Nanobody variants against a YdhG-like domain-containing protein

The target is a YdhG-like domain-containing protein from Corynebacterium lizhenjunii.

Target sequence: MNSIDDLTPEQQERYHELADHWEYITGQLDIPYQPISIEPAWFDGDPVTISAVSRNWGPRITFRSFIPAATPNACSEFLLIEDGDFRYTLEIRLNTIGVERGIYLAKKALALFRAEQVGR

Starting nanobody, numbered sequentially along the chain: QVQLVESGGGLVQAGGSLRLSCAASGFTSNIGRAHWYRQAPGKEREWVAAISYNGLHTHYADSVKGRFTISRDNAKNTVYLQMNSLKPEDTAVYYCNVRQVRPGLRIDKYWGQGTQVTVSS

Here is the predicted structure of the unmutated complex.
């Protein structure tokens, strides 16, 4: 079962914080908000995978995070940006390069992929 | 100054209904995601429901799904919890939790003082 009730209280709070982050990120990128979802775990005790995908108009953007059961505060956050022809994938690790720089790079990547579609 | 004021709690018989309100004031912009939590005596606070900033996406704990409805009126900066088919196990102090995300993904989290809901058998 992939319900938020299956999470520990600490994992639940991290899930809610990731939802807050995704709402902010979608606003900054001017893309439609889609709710985040919990991916099924393979075994008891495995980290919980959280993902959301924006599929509007052109490039595909995926927000993803892993929430370790024992250390939920060590979760990762990253964006995957793919062009419409699936020729290029850019991974932006927000917890490594910083959120505002990551959003800036995502804006540039979106602009680049849209420009390639038009200028062919 | 930021304030969250919950209201609408009280004593109700099992099977009854209550509507909780959380009025937000003192915010310089619209509030972000909103939540209801509850805490029964001797238990840890538990998450009940969430609603997105624009009101389009809701999510519920399994124990209340189908009985409770979270909603919001952004013109009034108010969040609601409609509680139907109440059971004695719903007895708790209910807390409104409101969030605002700042640049850098800093999350400001605000809590109300809580409102008591008591469901008699």

All structures and binding outcomes here are computed predictions, not measurements.

Variant 1. Binding after R102F and G104Y, both in the binder's CDR3, is predicted to be far weaker than for the starting design, our first baseline. There, Arg102 only grazes target Tyr24, while Gly104 makes a backbone hydrogen bond to target Glu100. The variant has no reliable predicted pose. Aromatic rings may crowd this loop, but we cannot tell which edit is responsible.

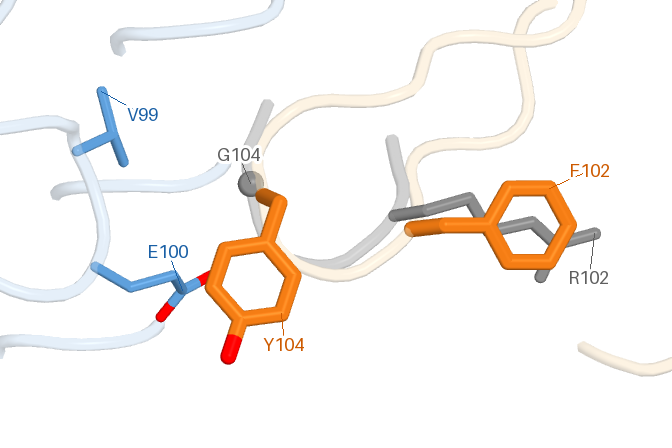
R102F and G104Y near target Val99 and Glu100, with old side chains in gray, new ones in orange and target residues in blue. Dashes in these pictures mark polar contacts in a single prediction; the text goes by what most predictions agree on, which may be fewer bonds.

Variant 2. The binder bearing R102P and G104N is expected to hold the target much less well than the baseline. Again no convincing complex emerges. Proline restricts the backbone, and replacing glycine removes flexibility, so either edit could disturb the loop shape that brings Gly104 to target Glu100.

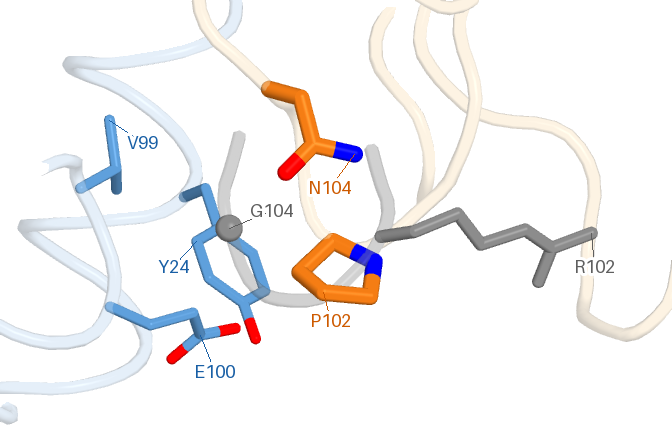
R102P and G104N with target Tyr24, Val99 and Glu100.

Variant 3. In a word, the prediction for R102S is worse, and by a wide margin. Changing Arg102 alone is enough to lose a dependable pose, which its faint contact with target Tyr24 does not explain. It may support the loop or supply positive charge near an acidic surface. Losing it could also account for the previous two results, whatever the Gly104 edits do.

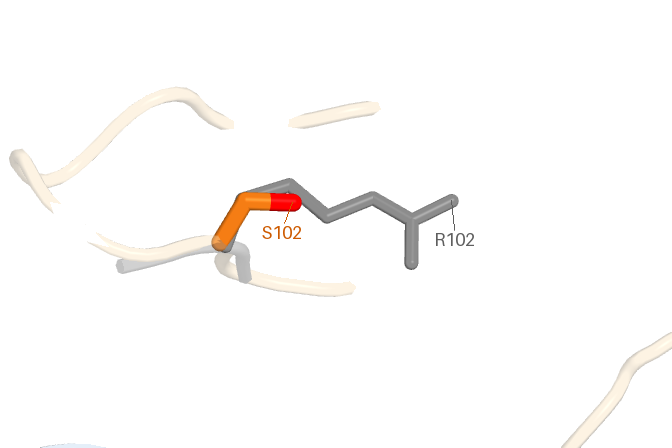
R102S, with no target residue near enough to be drawn.

Variant 4. Taken alone, L105I in CDR3 is predicted to make binding far less tight. The binder's Leu105 lies against target His21, Tyr24 and Val99, and makes a backbone hydrogen bond to His21. With isoleucine, the binder cannot be placed reliably. The two side chains are equally large and similarly hydrophobic, but isoleucine branches right beside the backbone, which may strain the loop or obstruct that bond.

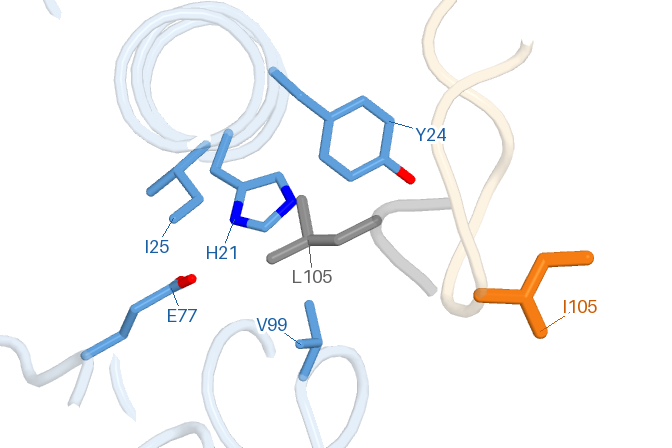
L105I, laid onto the earlier design's pose, with target His21, Tyr24, Ile25, Glu77 and Val99.

Variant 5. Predicted affinity for the G104R and L105T variant goes down sharply. These neighboring positions make the baseline's backbone hydrogen bonds to target Glu100 and His21. Arginine might seem a natural partner for Glu100, but no trustworthy pose supports that pairing. Threonine shares isoleucine's early branch, although the loss of glycine could equally be the cause.

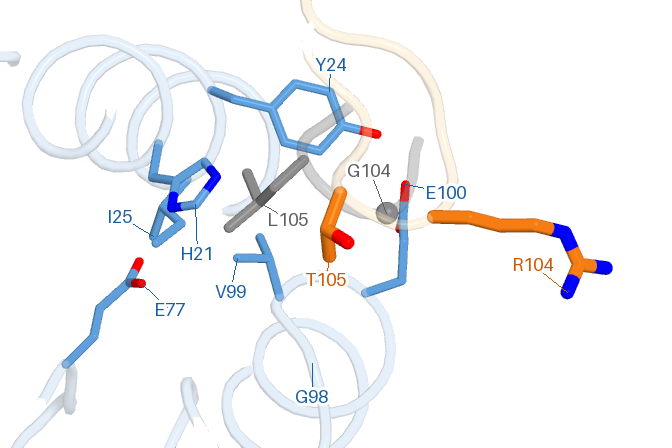
G104R and L105T with target residues including His21, Tyr24, Val99 and Glu100.

Variant 6. As a result of R33H in CDR1, predicted affinity falls steeply. The binder's Arg33 rests against Ala19, Asp20 and Glu23 on a target helix and forms salt bridges with the acidic residues. Histidine is shorter and mostly uncharged, so it plausibly cannot replace those interactions in this baseline. The variant's pose is too uncertain to check.

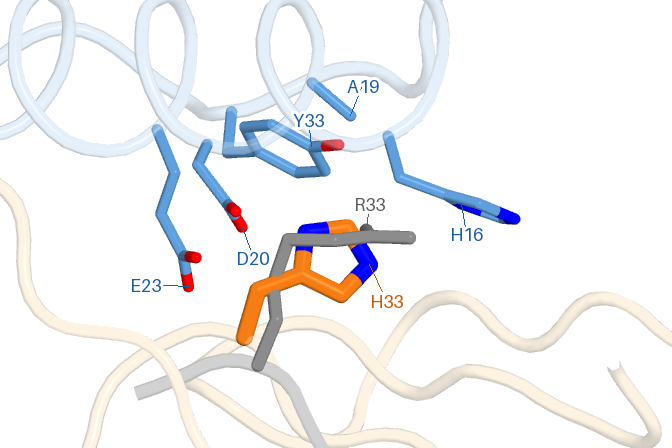
R33H with target His16, Ala19, Asp20, Glu23 and Tyr33.

Variant 7. Binding after Y53R in CDR2 is predicted to be stronger. The binder's Tyr53 simply rests against target Glu23; Arg53 keeps that contact and adds a backbone hydrogen bond. Meanwhile, binder Arg33 gives up its salt bridge to Glu23 and gains a hydrogen bond to target Tyr33. Positive charge should suit this acidic patch, but Arg53 makes no salt bridge here, so the benefit may come from the rearranged hydrogen bonding. Y53R enters the baseline.

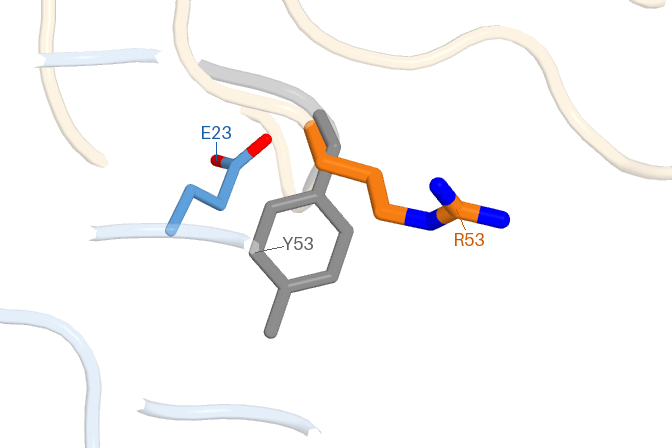
Y53R beside target Glu23.

Variant 8. The binder bearing S52N and H57F, both in CDR2, is expected to hold the target better than the baseline. Ser52 only touches target Tyr33, whereas Asn52 also reaches Glu23 and hydrogen-bonds to it, as binder Arg33 loses its packing there. Phe57 meets target Tyr33 and Pro35, just as His57 does, and its more hydrophobic ring may suit these loop residues better. Neither edit can be credited separately, and both join Y53R in the baseline.

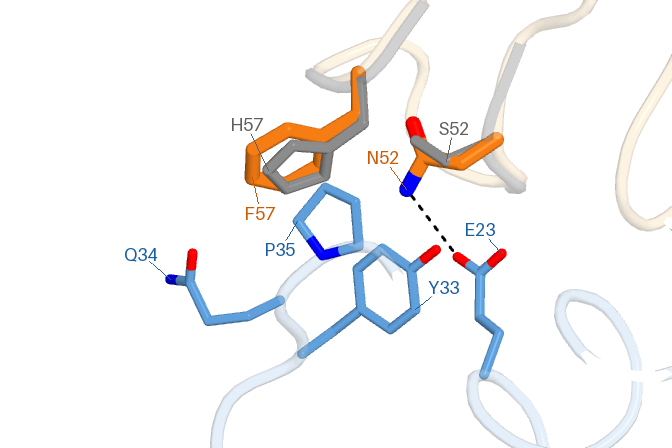
S52N and H57F with target Glu23, Tyr33, Gln34 and Pro35.

Variant 9. The one-word prediction for P103R in CDR3 is neutral. The binder's Pro103 just brushes target Tyr24 and Glu100, while Arg103 lies against Glu100 and forms a salt bridge with it. Why is there no gain? The charges may be nearly as well satisfied by water, or losing proline's rigidity may offset the new interaction. The baseline keeps Pro103.

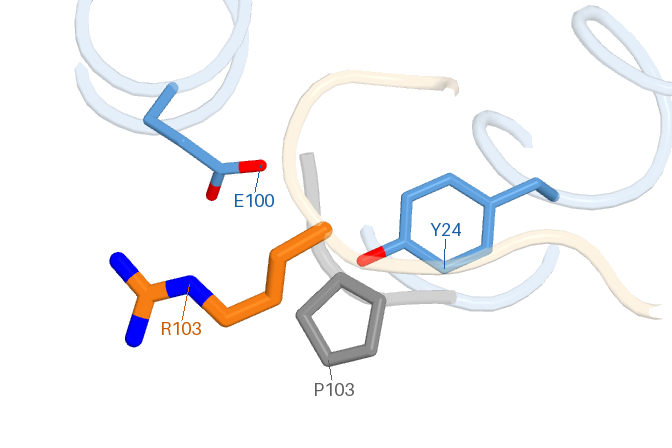
P103R with target Tyr24 and Glu100.

Variant 10. Taken together, N52Q and F57L may well make binding less tight, according to the prediction. The longer Gln52 still touches target Tyr33 but loses the contact and hydrogen bond with Glu23. Leu57 retains Tyr33 and Pro35 as partners, though without a flat ring. Binder Arg33 regains packing on Glu23 but loses its hydrogen bond to target Tyr33, and binder Arg53 gains a salt bridge to Glu23. That bridge evidently does not compensate, suggesting that Asn52, Phe57 or both provide a better fit.

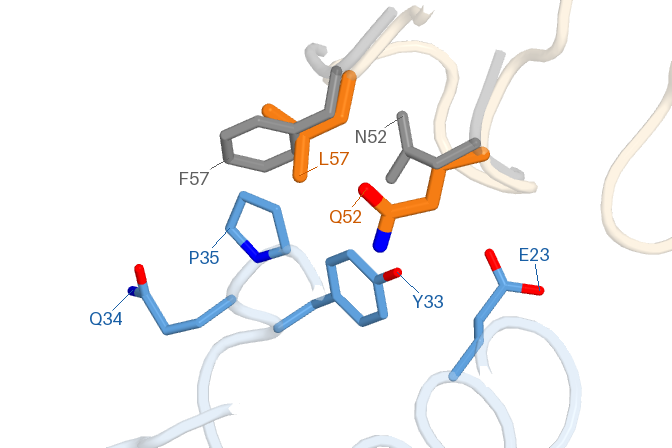
N52Q and F57L with target Glu23, Tyr33, Gln34 and Pro35.

Variant 11. Predicted affinity for the R33H and L105W variant stays about the same. Binder His33 replaces the salt bridge to target Asp20 with a hydrogen bond, keeps the bond to target Tyr33 and adds one to Glu23, while binder Asn52 loses its packing on Glu23. Trp105 hydrogen-bonds to target His21, covers the same patch as Leu105, which in this baseline includes Ile25, and extends to Glu77. Compare variant 6: either the revised CDR2 or the tryptophan may make His33 tolerable. Neither edit is kept.

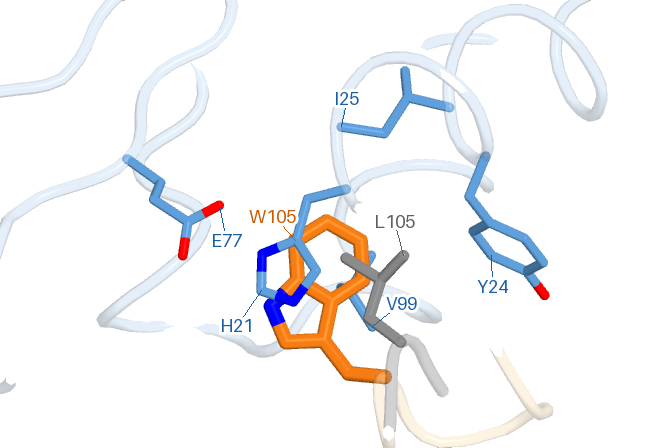
L105W with target His21, Tyr24, Ile25, Glu77 and Val99.

Variant 12. With N54F in CDR2 and G104Y in CDR3, predicted affinity decreases greatly. The binder's Asn54 has only a glancing contact with target Glu23, Gly104 has its backbone bond to Glu100, and the variant yields no credible pose. Arg102 is intact this time, which adds to the suspicion that position 104 needs glycine. However, a hydrophobic ring near acidic Glu23 could also be responsible.

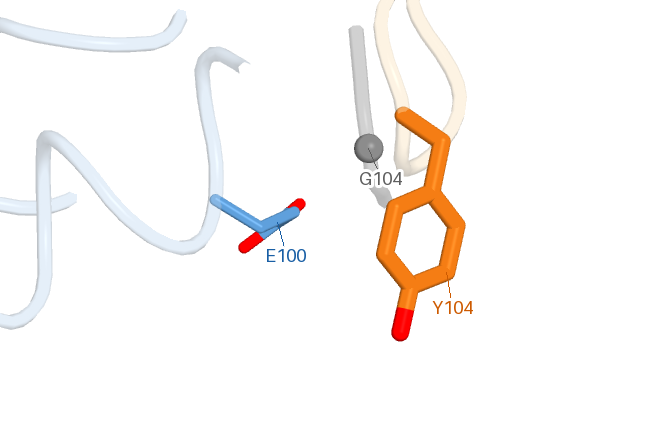
G104Y beside target Glu100.

Variant 13. Binding after L105G is predicted to be essentially unchanged. Glycine gives up all of leucine's packing against target His21, Tyr24, Ile25 and Val99, yet the backbone hydrogen bond to His21 survives. This suggests that the backbone's position matters more here than the hydrophobic surface a side chain covers. With no gain, the baseline keeps Leu105.

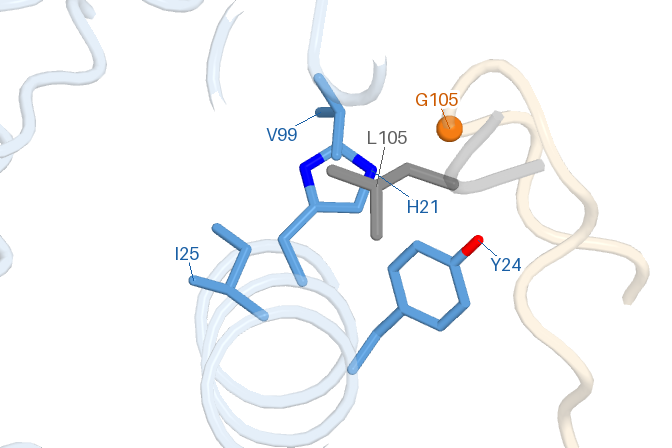
L105G with target His21, Tyr24, Ile25 and Val99.

Variant 14. The binder bearing F57L and I107M is expected to hold the target far less well than the baseline. Phe57 normally meets target Tyr33 and Pro35, and Ile107 in CDR3 sits against Glu17, Asp20 and His21 on the helix. The variant has no dependable pose. Leu57 permits one in variant 10, so the longer, more flexible methionine is a suspect, though the edits may act together.

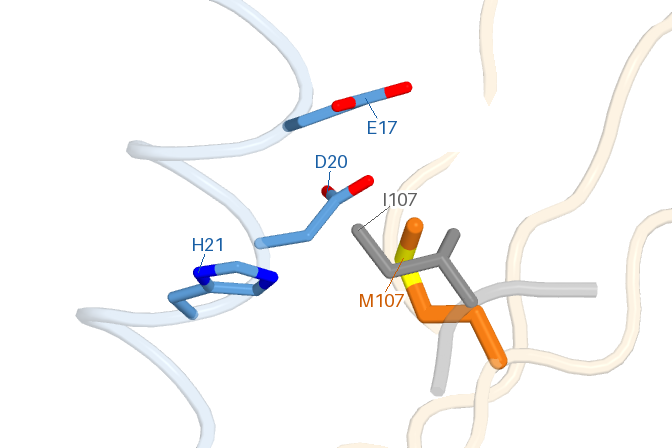
I107M with target Glu17, Asp20 and His21.

Variant 15. Summed up in a word, the predicted effect of L105A is neutral. Alanine keeps the backbone bond to target His21 and still touches Tyr24 and Val99, but no longer packs against His21 or Ile25. Glycine, alanine, leucine and tryptophan all lack a branch beside the backbone, so shape may explain the pattern better than size. Bear in mind that isoleucine and threonine appear only in the starting baseline. Leu105 stays.

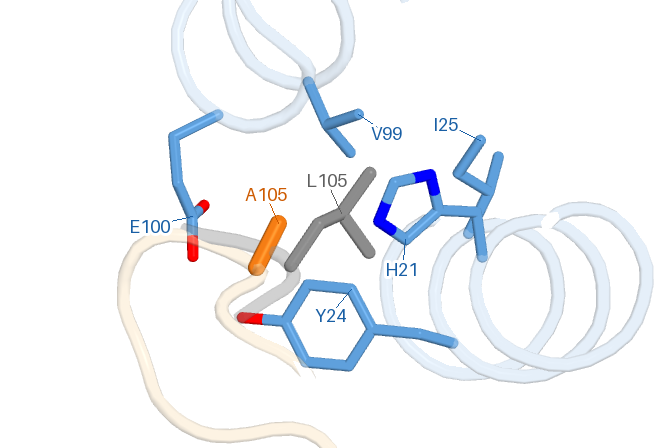
L105A with target His21, Tyr24, Ile25, Val99 and Glu100.

Variant 16. As a pair, R33Q and N54I are predicted to bind the target much less tightly than the baseline. Glutamine cannot reproduce binder Arg33's salt bridge to target Asp20, and isoleucine replaces a polar residue near target Glu23. No reliable complex is predicted. Since His33 manages without that bridge in variant 11, lost charge may not be the whole explanation. As in variant 12, a hydrophobic residue at position 54 could contribute.

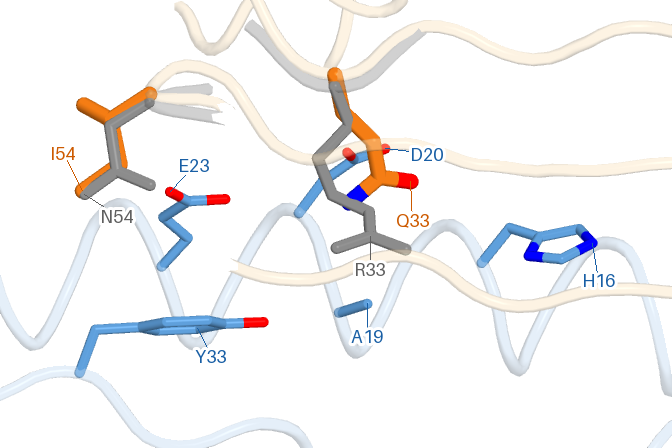
R33Q and N54I, laid onto the earlier design's pose, with target His16, Ala19, Asp20, Glu23 and Tyr33.

Variant 17. Predicted affinity for the R102L and I107R variant drops a long way. Arg107 might be expected to pair with target Glu17 or Asp20, which Ile107 touches, but the pose is too uncertain to show this. Binder Lys109 and Arg99 already engage those acids, so another long cation could crowd them. Removing Arg102 might also suffice, as it does in variant 3.

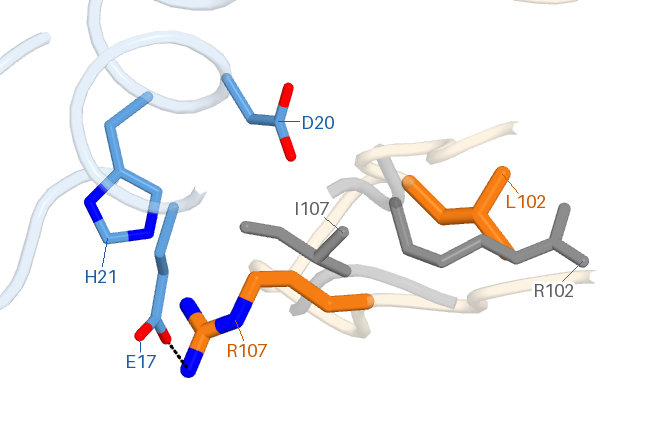
R102L and I107R with target Glu17, Asp20 and His21.

Variant 18. Following P103W and I107N, predicted affinity decreases substantially. Tryptophan adds bulk where Pro103 only skims target Tyr24 and Glu100, and asparagine removes the hydrophobic side chain lying against Glu17, Asp20 and His21. Again the binder cannot be placed with confidence. Position 103 tolerates arginine, which points tentatively to the loss of Ile107, but tryptophan is not tested alone.

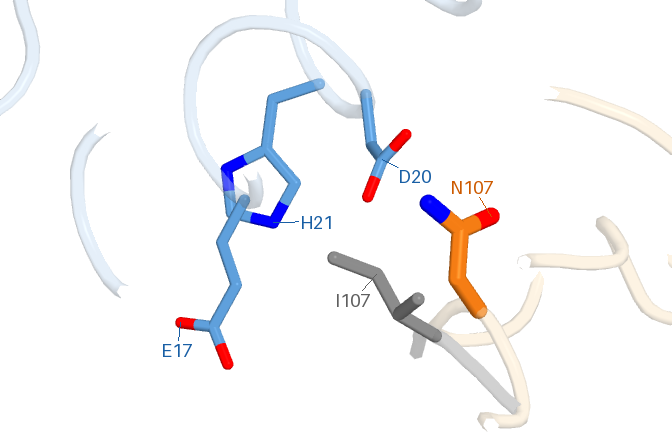
I107N, laid onto the earlier design's pose, with target Glu17, Asp20 and His21.

The best design overall is variant 8, carrying S52N, Y53R and H57F. It has a confidently modelled interface and is predicted to bind far better than the starting nanobody.

Final sequence: QVQLVESGGGLVQAGGSLRLSCAASGFTSNIGRAHWYRQAPGKEREWVAAINRNGLFTHYADSVKGRFTISRDNAKNTVYLQMNSLKPEDTAVYYCNVRQVRPGLRIDKYWGQGTQVTVSS

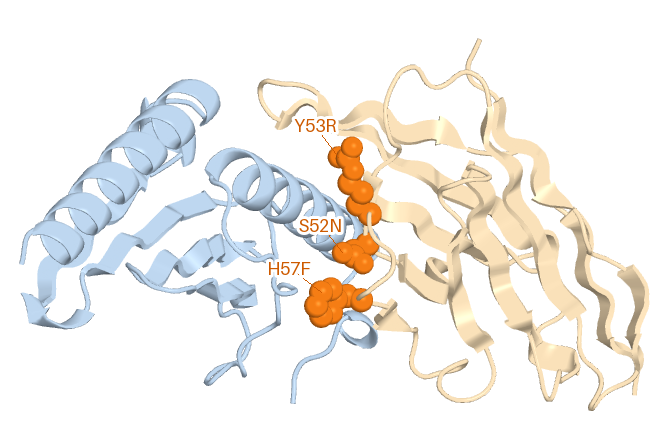
The whole final complex, with the target in pale blue, the binder in pale orange and side chains that differ from the start as orange spheres.

The predictions favor a binder that meets the target's acidic helix with well-placed positive and hydrogen-bonding groups. Binder Arg33 pairs with Asp20, Arg99 with Glu13 and Asp20, and Lys109 with Glu13 and Glu17. In CDR2, the favored combination is Asn52 and Arg53 at target Glu23, with aromatic Phe57 against target Tyr33 and Pro35. Binder His35 and Trp47 pack on target His16, Val101 on Asp20 and Tyr24, and His59 on Pro35. Like Arg99 and Lys109, these are never varied, so their importance is inferred from contacts alone.

In CDR3, the predictions favor preserving Arg102 and the backbone hydrogen bonds from Gly104 to target Glu100 and from position 105 to target His21. Position 105 accepts very different sizes, but branching beside the backbone appears risky. Gly104, compact hydrophobic Ile107 and polar Asn54 are best retained, although the evidence for each comes only from paired edits. Replacing Arg33 is also risky and depends on the rest of the binder. Finally, the predictions give no reason to add salt bridges or bulk for their own sake: on this target, the fit of CDR2 and the shape of CDR3 appear to matter more.